The target was a bacterial 2-amino-4-hydroxy-6-hydroxymethyldihydropteridine pyrophosphokinase.

Target sequence: MERVFIAIGSNKGRRSDNVIDALRKMERGIAIRKVSPFFTTPPAEGAKGGVFINGAIEGVTSLSPDKLLLFLHGIEKSMGREFPHKIGDERTIDLDIIFYGNRIIKTETLTIPHHRYRTRNFMVFPLYEIAPDISDPETGETISDIYLRLVKNGNY

Starting nanobody, numbered sequentially along its chain: QVQLVESGGGLVQAGDSLRLSCAASGRTFLLSTMGWFRQAPGKERERVASINLIEGSTDYADSVKGRFTISRDNAKRTLYLQMNTLKPEDTAVYYCAAKNIYDNKYWGQGTQVTVSS

The two are predicted to dock like this:
Amino acid sequence: MERVFIAIGSNKGRRSDNVIDALRKMERGIAIRKVSPFFTTPPAEGAKGGVFINGAIEGVTSLSPDKLLLFLHGIEKSMGREFPHKIGDERTIDLDIIFYGNRIIKTETLTIPHHRYRTRNFMVFPLYEIAPDISDPETGETISDIYLRLVKNGNY
Amino acid sequence: QVQLVESGGGLVQAGDSLRLSCAASGRTFLLSTMGWFRQAPGKERERVASINLIEGSTDYADSVKGRFTISRDNAKRTLYLQMNTLKPEDTAVYYCAAKNIYDNKYWGQGTQVTVSS
Repeated sequence: MERVFIAIGSNKGRRSDNVIDALRKMERGIAIRKVSPFFTTPPAEGAKGGVFINGAIEGVTSLSPDKLLLFLHGIEKSMGREFPHKIGDERTIDLDIIFYGNRIIKTETLTIPHHRYRTRNFMVFPLYEIAPDISDPETGETISDIYLRLVKNGNY
Repeated sequence: QVQLVESGGGLVQAGDSLRLSCAASGRTFLLSTMGWFRQAPGKERERVASINLIEGSTDYADSVKGRFTISRDNAKRTLYLQMNTLKPEDTAVYYCAAKNIYDNKYWGQGTQVTVSS
């Protein structure tokens, strides 16, 4: 069983319901232990579609990294097919692996830790709420260190 | 399994304020909604206020809008109801309630609020 951190985002339709659906589906392969508060980002430049809500979960899984990726992609696909049609860049649900234990994985299909999370406040801020003291296995930084850097720099 | 325990009820005068607390324990991380209900003698239980734990939106019964405020402390896993400008008709047993992502519902045992004239 490995400790995993998964980012969750939604900007289409009834976003709270989409998150709830995704959490139910994720429990089929992940024993969820923590769920962060969800953060909203304002619409950009009159963008159509909804404001994103973003959060993260901590869980435990017996799925291998590759099987976990396929499992999460299957959830995303099923929720895109069963809900209103897509318009532009709208996403019913996005599920991304941020961490898989202390593993560092860099293959054509999978990069763990997530290759962009350190610069993305919508991934770091939820992680800070549920696991501020865990360390990035690649850099050695804590989530608190990364959080403070993002806040100090104002990077978005 | 979620357990909810209310506190903060009591006897107050009309116009007073009172703050109810609900401590939640157990598998609280999968709760999707929390709220307060009340039941006066001889009446059906009614919703007073609720909060969506995913997006943070709140909803209030018309009879308490502007007087009552629901809030949550995620770190303490505690739900609050701030009740201002209390009226005799607010007299009831107040129940904390929660619903998880599977629509399972949980109830506290209730706390008595009595508002005298």

All structures and binding effects described here came from computation rather than experiment.

The first design combined p.Phe29Val in CDR1 with p.Ile54Leu in CDR2. Phe29 had rested on the target's strand residues Ile32 and Arg33, and Ile54 on its Ser16, Val19, Ile20 and Phe38. Against the starting nanobody, the variant won on predicted affinity, and both substitutions were kept. Val29 lay against target Arg33 and Lys34, while Leu54 packed on Ile20 and Phe38 and formed a backbone-to-backbone hydrogen bond with Phe38. That bond may have helped anchor CDR2, although neither substitution could be credited alone.

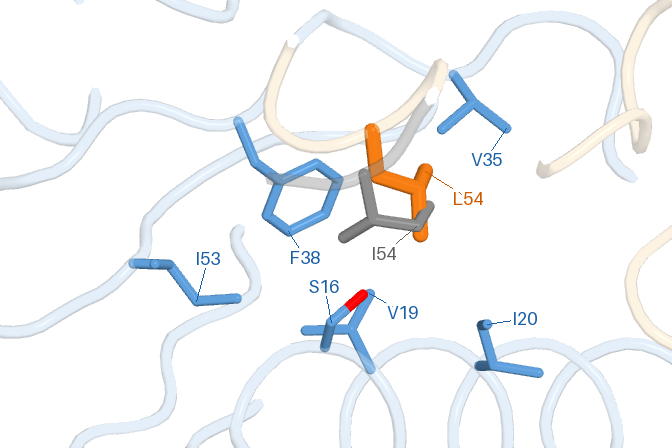
The p.Ile54Leu site, with the old side chain in gray, the new one in orange and target residues, including Val19, Ile20 and Phe38, in blue. In every panel, a dashed line is a polar contact in that particular model; the description keeps to bonds found in a majority of the models.

Next came p.Glu55Leu in CDR2 with p.Ile101Pro in CDR3. Glu55 had touched target Ser16. Ile101 had packed on Ile20, Leu23 and Arg24 of a target helix, with a backbone hydrogen bond to Arg24. Placed in the best design so far, the pair shifted predicted binding very unfavorably and was dropped. No reliable pose emerged. Proline lacks an amide hydrogen and constrains the backbone, so it may have distorted CDR3.

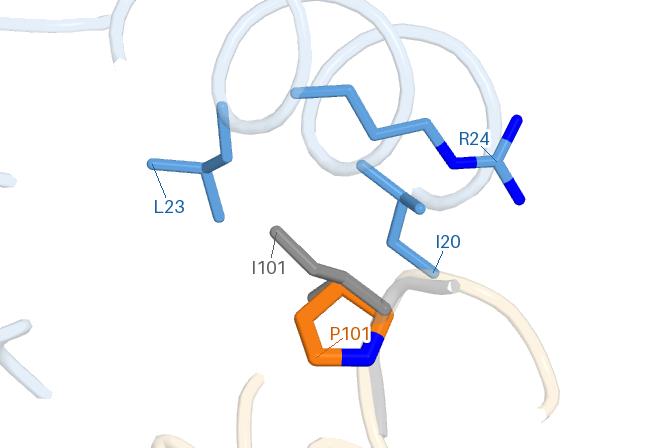
The p.Ile101Pro variant laid onto the earlier design's pose, beside target Ile20, Leu23 and Arg24.

Another design paired p.Val29Pro with p.Tyr102Ile. Val29 had contacted target Arg33 and Lys34, while Tyr102, in CDR3, had packed on Arg24 and Glu27 and hydrogen-bonded to Glu27. The modelled interface was likely far worse than that of the best design so far, and the nanobody could not be placed with confidence. Isoleucine cannot replace the tyrosine's hydrogen bond, and proline may have reshaped CDR1.

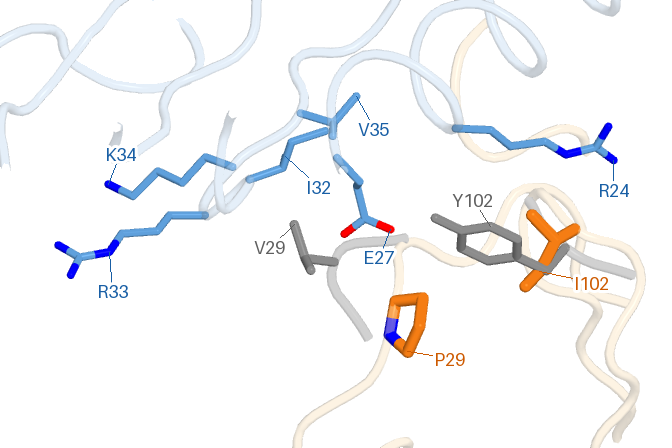
The p.Val29Pro and p.Tyr102Ile variant laid onto the earlier design's pose, near target Arg24, Glu27, Arg33 and Lys34.

The substitutions p.Val29Ile and p.Ile101Leu altered the aliphatic side chains facing the target's Arg33 and Lys34 and its Ile20, Leu23 and Arg24, respectively. Against the best design so far, this variant lost heavily on predicted affinity. Its pose was uncertain, leaving no contacts to explain the loss. Both sites remained hydrophobic, which suggested that shape mattered at one or both.

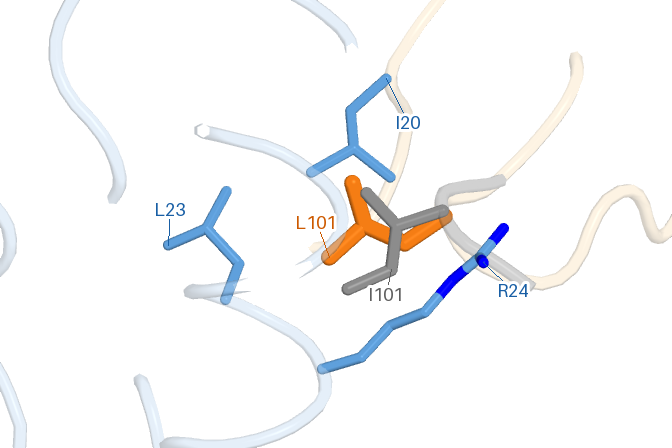
The p.Ile101Leu site with target Ile20, Leu23 and Arg24.

A single substitution, p.Leu54Ala, shortened the side chain that had packed on target Ile20 and Phe38. In the best design so far, it shifted predicted binding sharply for the worse. No dependable pose was found. Alanine can still make backbone hydrogen bonds, so the likely cause was the loss of leucine's nonpolar bulk between the target's helix and its Phe38 loop.

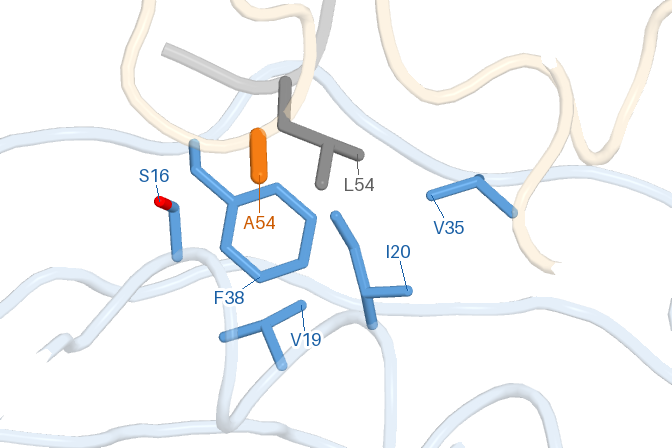
The p.Leu54Ala site with target Val19, Ile20 and Phe38.

The substitution p.Ile101Leu was then made alone, again at the residue lying on target Ile20, Leu23 and Arg24. The computed interface was likely worse than that of the best design so far. Leu101 kept those partners and the backbone hydrogen bond, but packing was lost elsewhere: binder Leu30 on target Ile32, binder Glu55 on target Ser16, and binder Tyr102 on target Glu27. Moving the side chain's branch point perhaps changed how the whole nanobody sat. The larger loss in the earlier pairing suggested that Ile29 had added a cost.

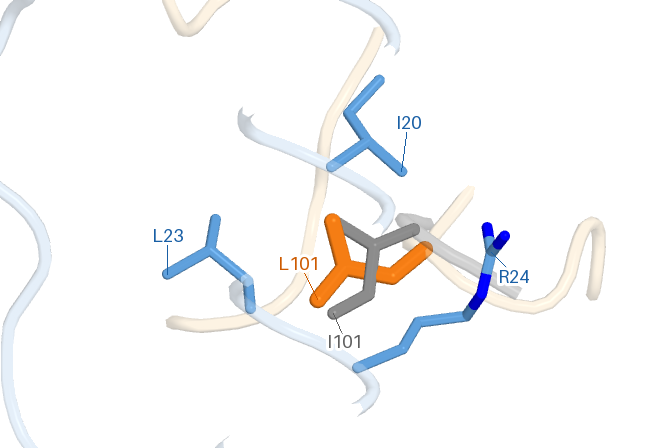
The lone p.Ile101Leu substitution beside target Ile20, Leu23 and Arg24.

The next design joined p.Leu54Phe, at the contact with target Ile20 and Phe38, to p.Tyr102Glu, at the contact with Arg24 and Glu27. It lost by a wide margin to the best design so far on predicted affinity, and no convincing pose was obtained. A rigid ring may have fitted poorly in leucine's place, and the new carboxylate could have been repelled by target Glu27.

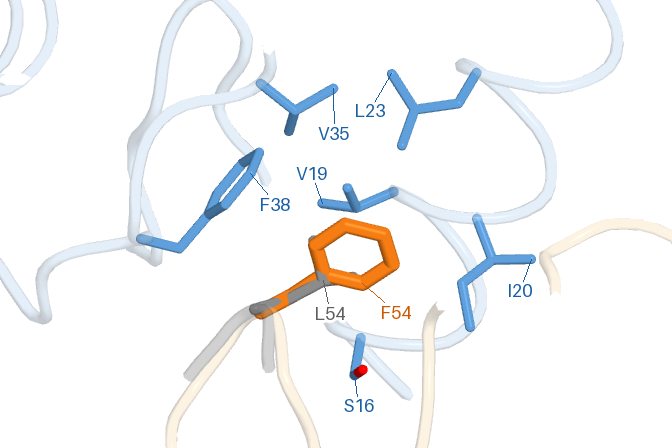
The p.Leu54Phe site with target Val19, Ile20, Leu23 and Phe38.

With p.Val29Ser and p.Tyr102Phe, the residue facing target Arg33 and Lys34 became small and polar, and the tyrosine bonded to target Glu27 lost its hydroxyl. Introduced into the best design so far, they moved predicted binding in a strongly unfavorable direction. The complex could not be modelled reliably. Reduced nonpolar contact in CDR1, the missing hydrogen bond in CDR3, or both could have been responsible.

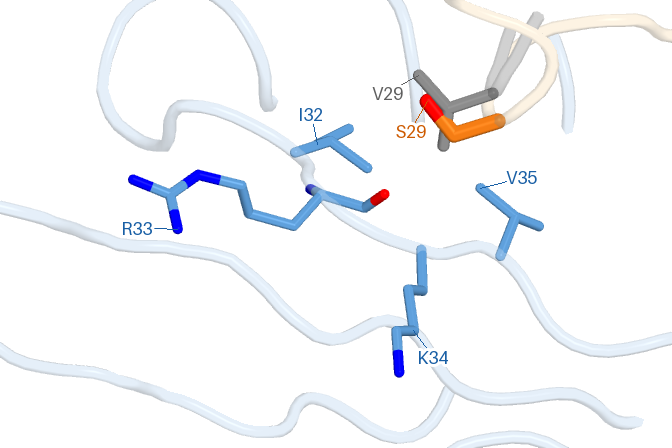
The p.Val29Ser site with target Ile32, Arg33, Lys34 and Val35.

The following design carried p.Val29Leu, opposite target Arg33 and Lys34, and p.Asn52Arg in CDR2, where Asn52 now only grazed target Ser16. Its modelled interface was likely equal to that of the best design so far, which was retained. Leu29 added a contact with target Ile32, and Arg52 formed a hydrogen bond to Ser16 and a salt bridge with Asp17. However, binder Leu30 left target Ile32 and binder Glu55 left Ser16, so gains and losses may have cancelled.

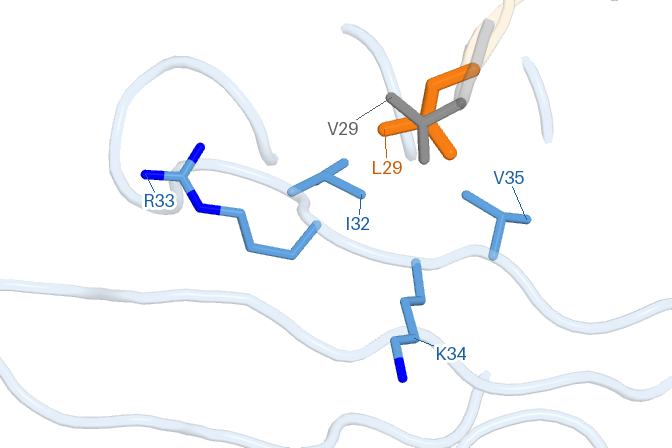
The p.Val29Leu site with target Ile32, Arg33 and Lys34.

The pair p.Asn52Tyr and p.Ile101Lys changed both the marginal contact with target Ser16 and the packing on Ile20, Leu23 and Arg24. Against the best design so far, it lost badly on predicted affinity and gave no trustworthy pose. Lysine would have brought a positive charge onto a hydrophobic patch beside target Arg24, a plausible cause, though Tyr52 may have contributed.

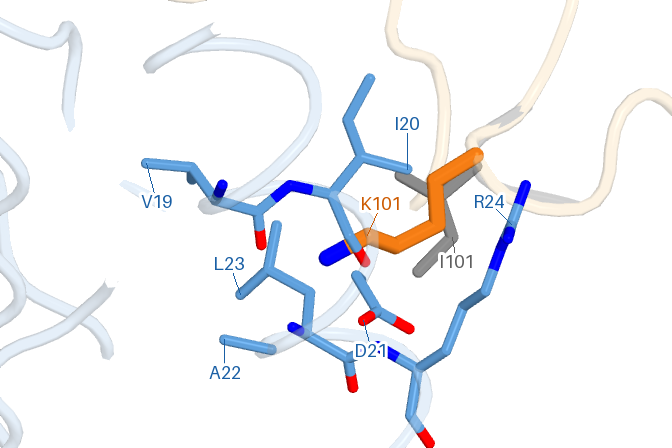
The p.Ile101Lys variant laid onto the earlier design's pose, near target Ile20, Leu23 and Arg24.

Two aromatic residues entered with p.Ser32Tyr in CDR1 and p.Asp103Trp in CDR3. Ser32 had by now only brushed target Ile20, whereas Asp103 had formed a salt bridge with target Arg24. Placed in the best design so far, they shifted predicted binding unfavorably and were not kept. Tyr32 packed on Ile20, but Trp103 scarcely reached Arg24. The lost charge pair may have outweighed the added packing.

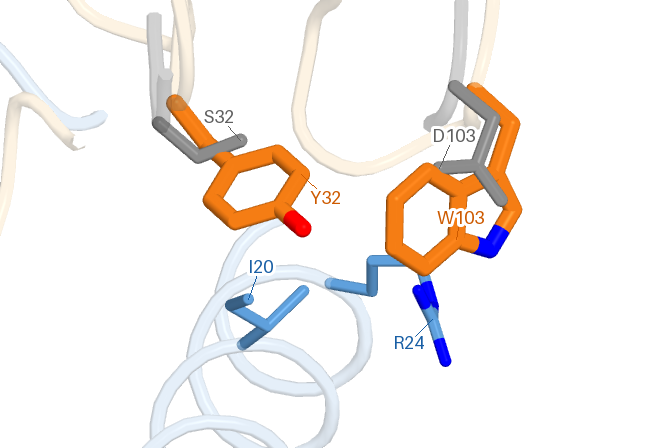
The p.Ser32Tyr and p.Asp103Trp sites with target Ile20 and Arg24.

The design with p.Ser32Val and p.Asn52Gln replaced two residues in faint contact with target Ile20 and Ser16, respectively. Its computed interface was likely better than that of the best design so far, and both substitutions were carried forward. Binder Val32 packed on Ile20, Gln52 made no consistent contact, and Glu55 stopped packing on Ser16. A compact nonpolar group against target Ile20 was the more evident explanation, but it was not tested separately.

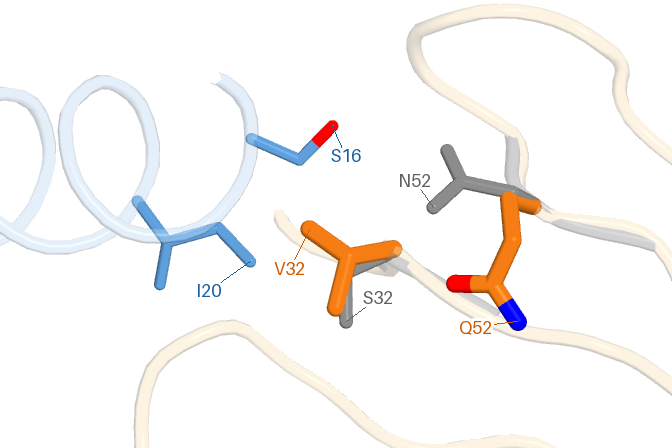
The p.Ser32Val and p.Asn52Gln sites with target Ser16 and Ile20.

On this new background came p.Val29Glu and p.Leu54Met. Val29 still lay on target Arg33 and Lys34, and Leu54 now packed on Val19 as well as Ile20 and Phe38. Against the best design so far, the variant lost on predicted affinity. Glu29 touched only Arg33 and formed no salt bridge, despite the basic residues nearby. Met54 kept the packing but not the backbone hydrogen bond to Phe38, and binder Tyr102 ceased packing on target Glu27. Any of these losses could have contributed.

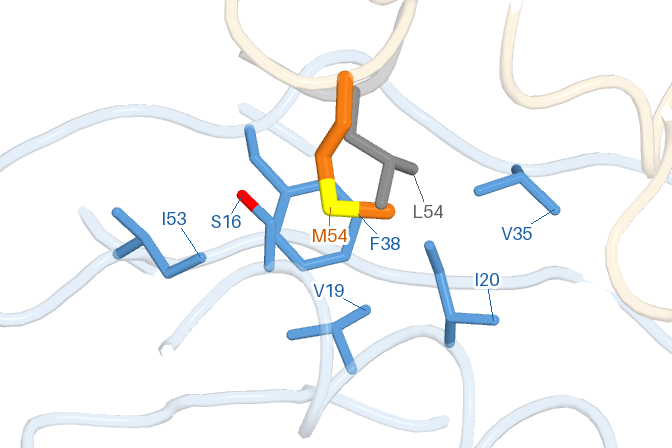
The p.Leu54Met site with target Val19, Ile20 and Phe38.

The substitutions p.Val29Phe and p.Leu54Ile restored the starting residues opposite target Arg33 and Lys34 and opposite Val19, Ile20 and Phe38. In the best design so far, they made predicted binding much less favorable. Phe29 touched only Arg33. Ile54 exchanged Ile20 for Ser16, and binder Tyr102 lost its packing on target Glu27. Binder Gln52 gained a hydrogen bond to Ser16 and Glu55 reached target Ile53, evidently without compensating. Ile54 also made the backbone bond to Phe38, so that bond alone could not explain the preference for the Val29 and Leu54 pair.

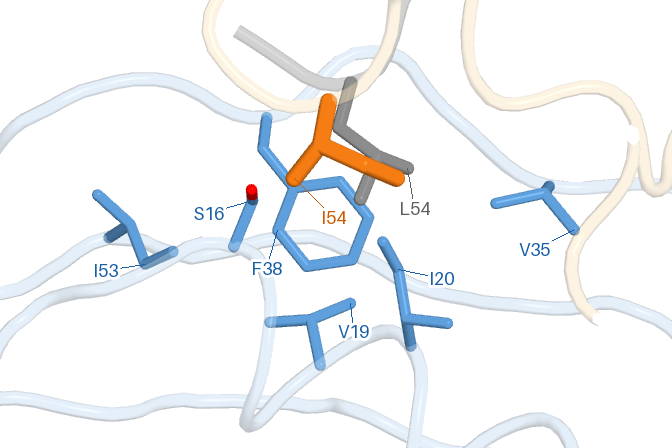
The p.Leu54Ile site with target Ser16, Val19, Ile20 and Phe38.

Next, p.Arg27Lys in CDR1 accompanied p.Ile101Tyr. Binder Arg27 had formed a salt bridge with target Glu27 and a hydrogen bond to the backbone of target Ile32, while Ile101 had lain on Ile20, Leu23 and Arg24. The modelled interface was likely much worse than that of the best design so far, with no well-defined pose. Lysine keeps the charge but may not have bridged both partners as arginine's guanidinium did, and tyrosine may have crowded the helix.

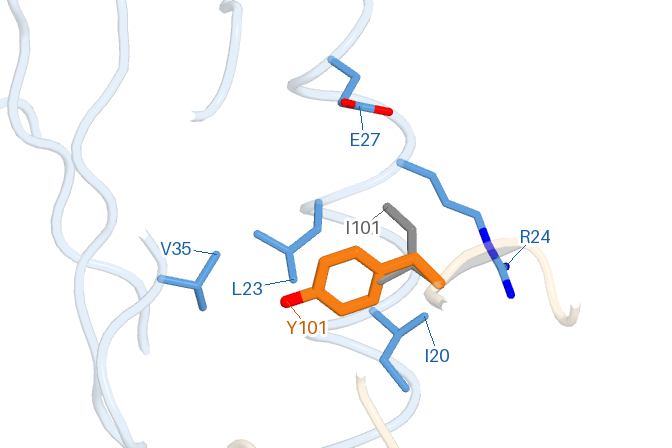
The p.Ile101Tyr variant laid onto the earlier design's pose, near target Ile20, Leu23, Arg24 and Glu27.

The substitution p.Glu55Leu was then made alone, replacing a glutamate that at this stage hydrogen-bonded to target Ser16. Against the best design so far, it won on predicted affinity and was adopted. Leu55 packed on target Phe38 and Ile53, apparently extending the hydrophobic contact of its neighbor Leu54, which seemed worth more than the polar bond. This pointed to Pro101 as the likelier problem in their earlier pairing, although the background had since changed.

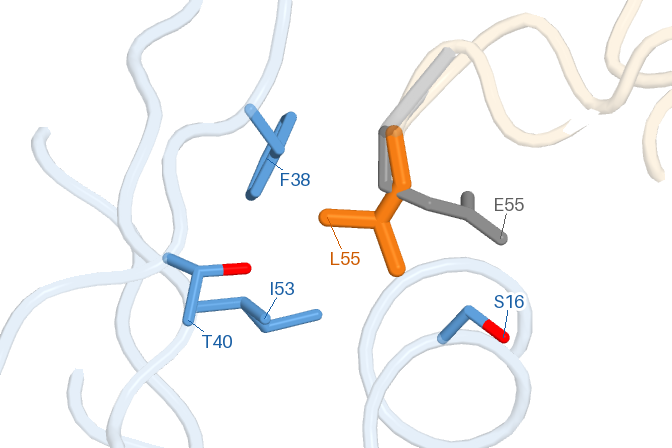
The p.Glu55Leu site with target Ser16, Phe38, Thr40 and Ile53.

Two adjacent CDR2 residues changed in p.Leu53Trp and p.Leu54Ile. Binder Leu53 had made no lasting target contact, whereas Leu54 had packed on Val19, Ile20 and Phe38. Placed in the best design so far, the pair shifted predicted binding unfavorably. Trp53 found no partner, and Ile54 again traded target Ile20 for Ser16. Binder Gln52 gained a hydrogen bond to Ser16, but Leu55 came away from Phe38. Isoleucine probably seated the loop differently, though an indirect effect of tryptophan remained possible.

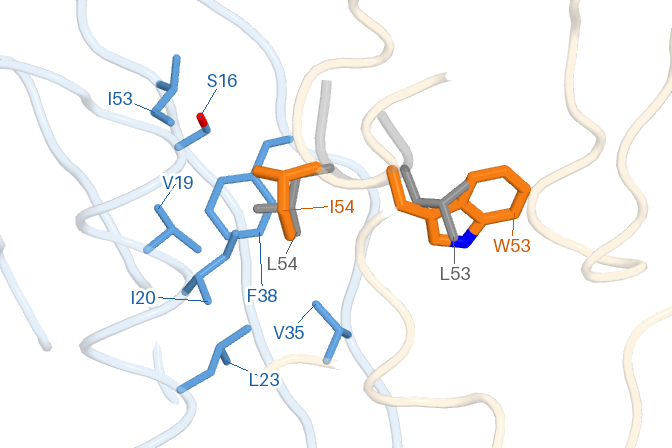
The p.Leu54Ile and p.Leu53Trp sites with target Ser16, Val19, Ile20 and Phe38.

The substitution p.Ser57Thr added a methyl group to a CDR2 residue that had no regular contact with the target. The computed interface was likely equal to that of the best design so far, and serine was retained. Thr57 did not engage the target either, which probably explained the lack of effect.

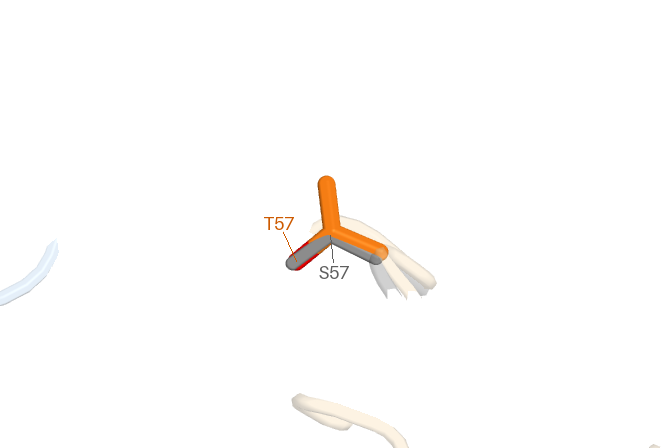
The p.Ser57Thr site, with no target residue close enough to be drawn.

The best design overall carried p.Phe29Val, p.Ser32Val, p.Asn52Gln, p.Ile54Leu and p.Glu55Leu. It was predicted to bind far better than the starting nanobody, and its interface was modelled with confidence.

Final sequence: QVQLVESGGGLVQAGDSLRLSCAASGRTVLLVTMGWFRQAPGKERERVASIQLLLGSTDYADSVKGRFTISRDNAKRTLYLQMNTLKPEDTAVYYCAAKNIYDNKYWGQGTQVTVSS

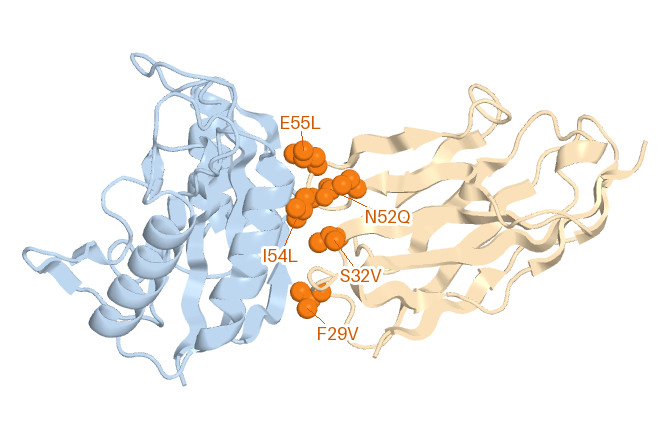
The whole final complex, with the target in pale blue, the nanobody in pale orange and the side chains that differ from the start as orange spheres.

For this target, the predictions favored well-fitted aliphatic side chains on the hydrophobic surface around its Val19, Ile20, Leu23, Phe38 and Ile53. Binder position 54 did best with leucine, which packed closely and bonded to the Phe38 backbone, and position 55 with leucine rather than glutamate. Position 101 favored isoleucine, even over leucine. Valine at binder positions 29 and 32 accompanied predicted gains, the former lying on target Arg33 and Lys34 and the latter on Ile20, while binder Leu30 rested on target Glu27 and Ile32.

The favored polar contacts centered on target Glu27, held by a salt bridge from binder Arg27 and a hydrogen bond from Tyr102. Every design that replaced either residue, or binder Asp103, was predicted to bind worse, though each carried a second substitution. The predictions argued most directly against shrinking binder position 54 or changing the branching at 101, and more tentatively against proline, charge or aromatic bulk at the aliphatic sites. Added hydrogen bonds to target Ser16 came with no predicted gain, and neither did the substitutions at binder positions 53 and 57, which made no steady contact.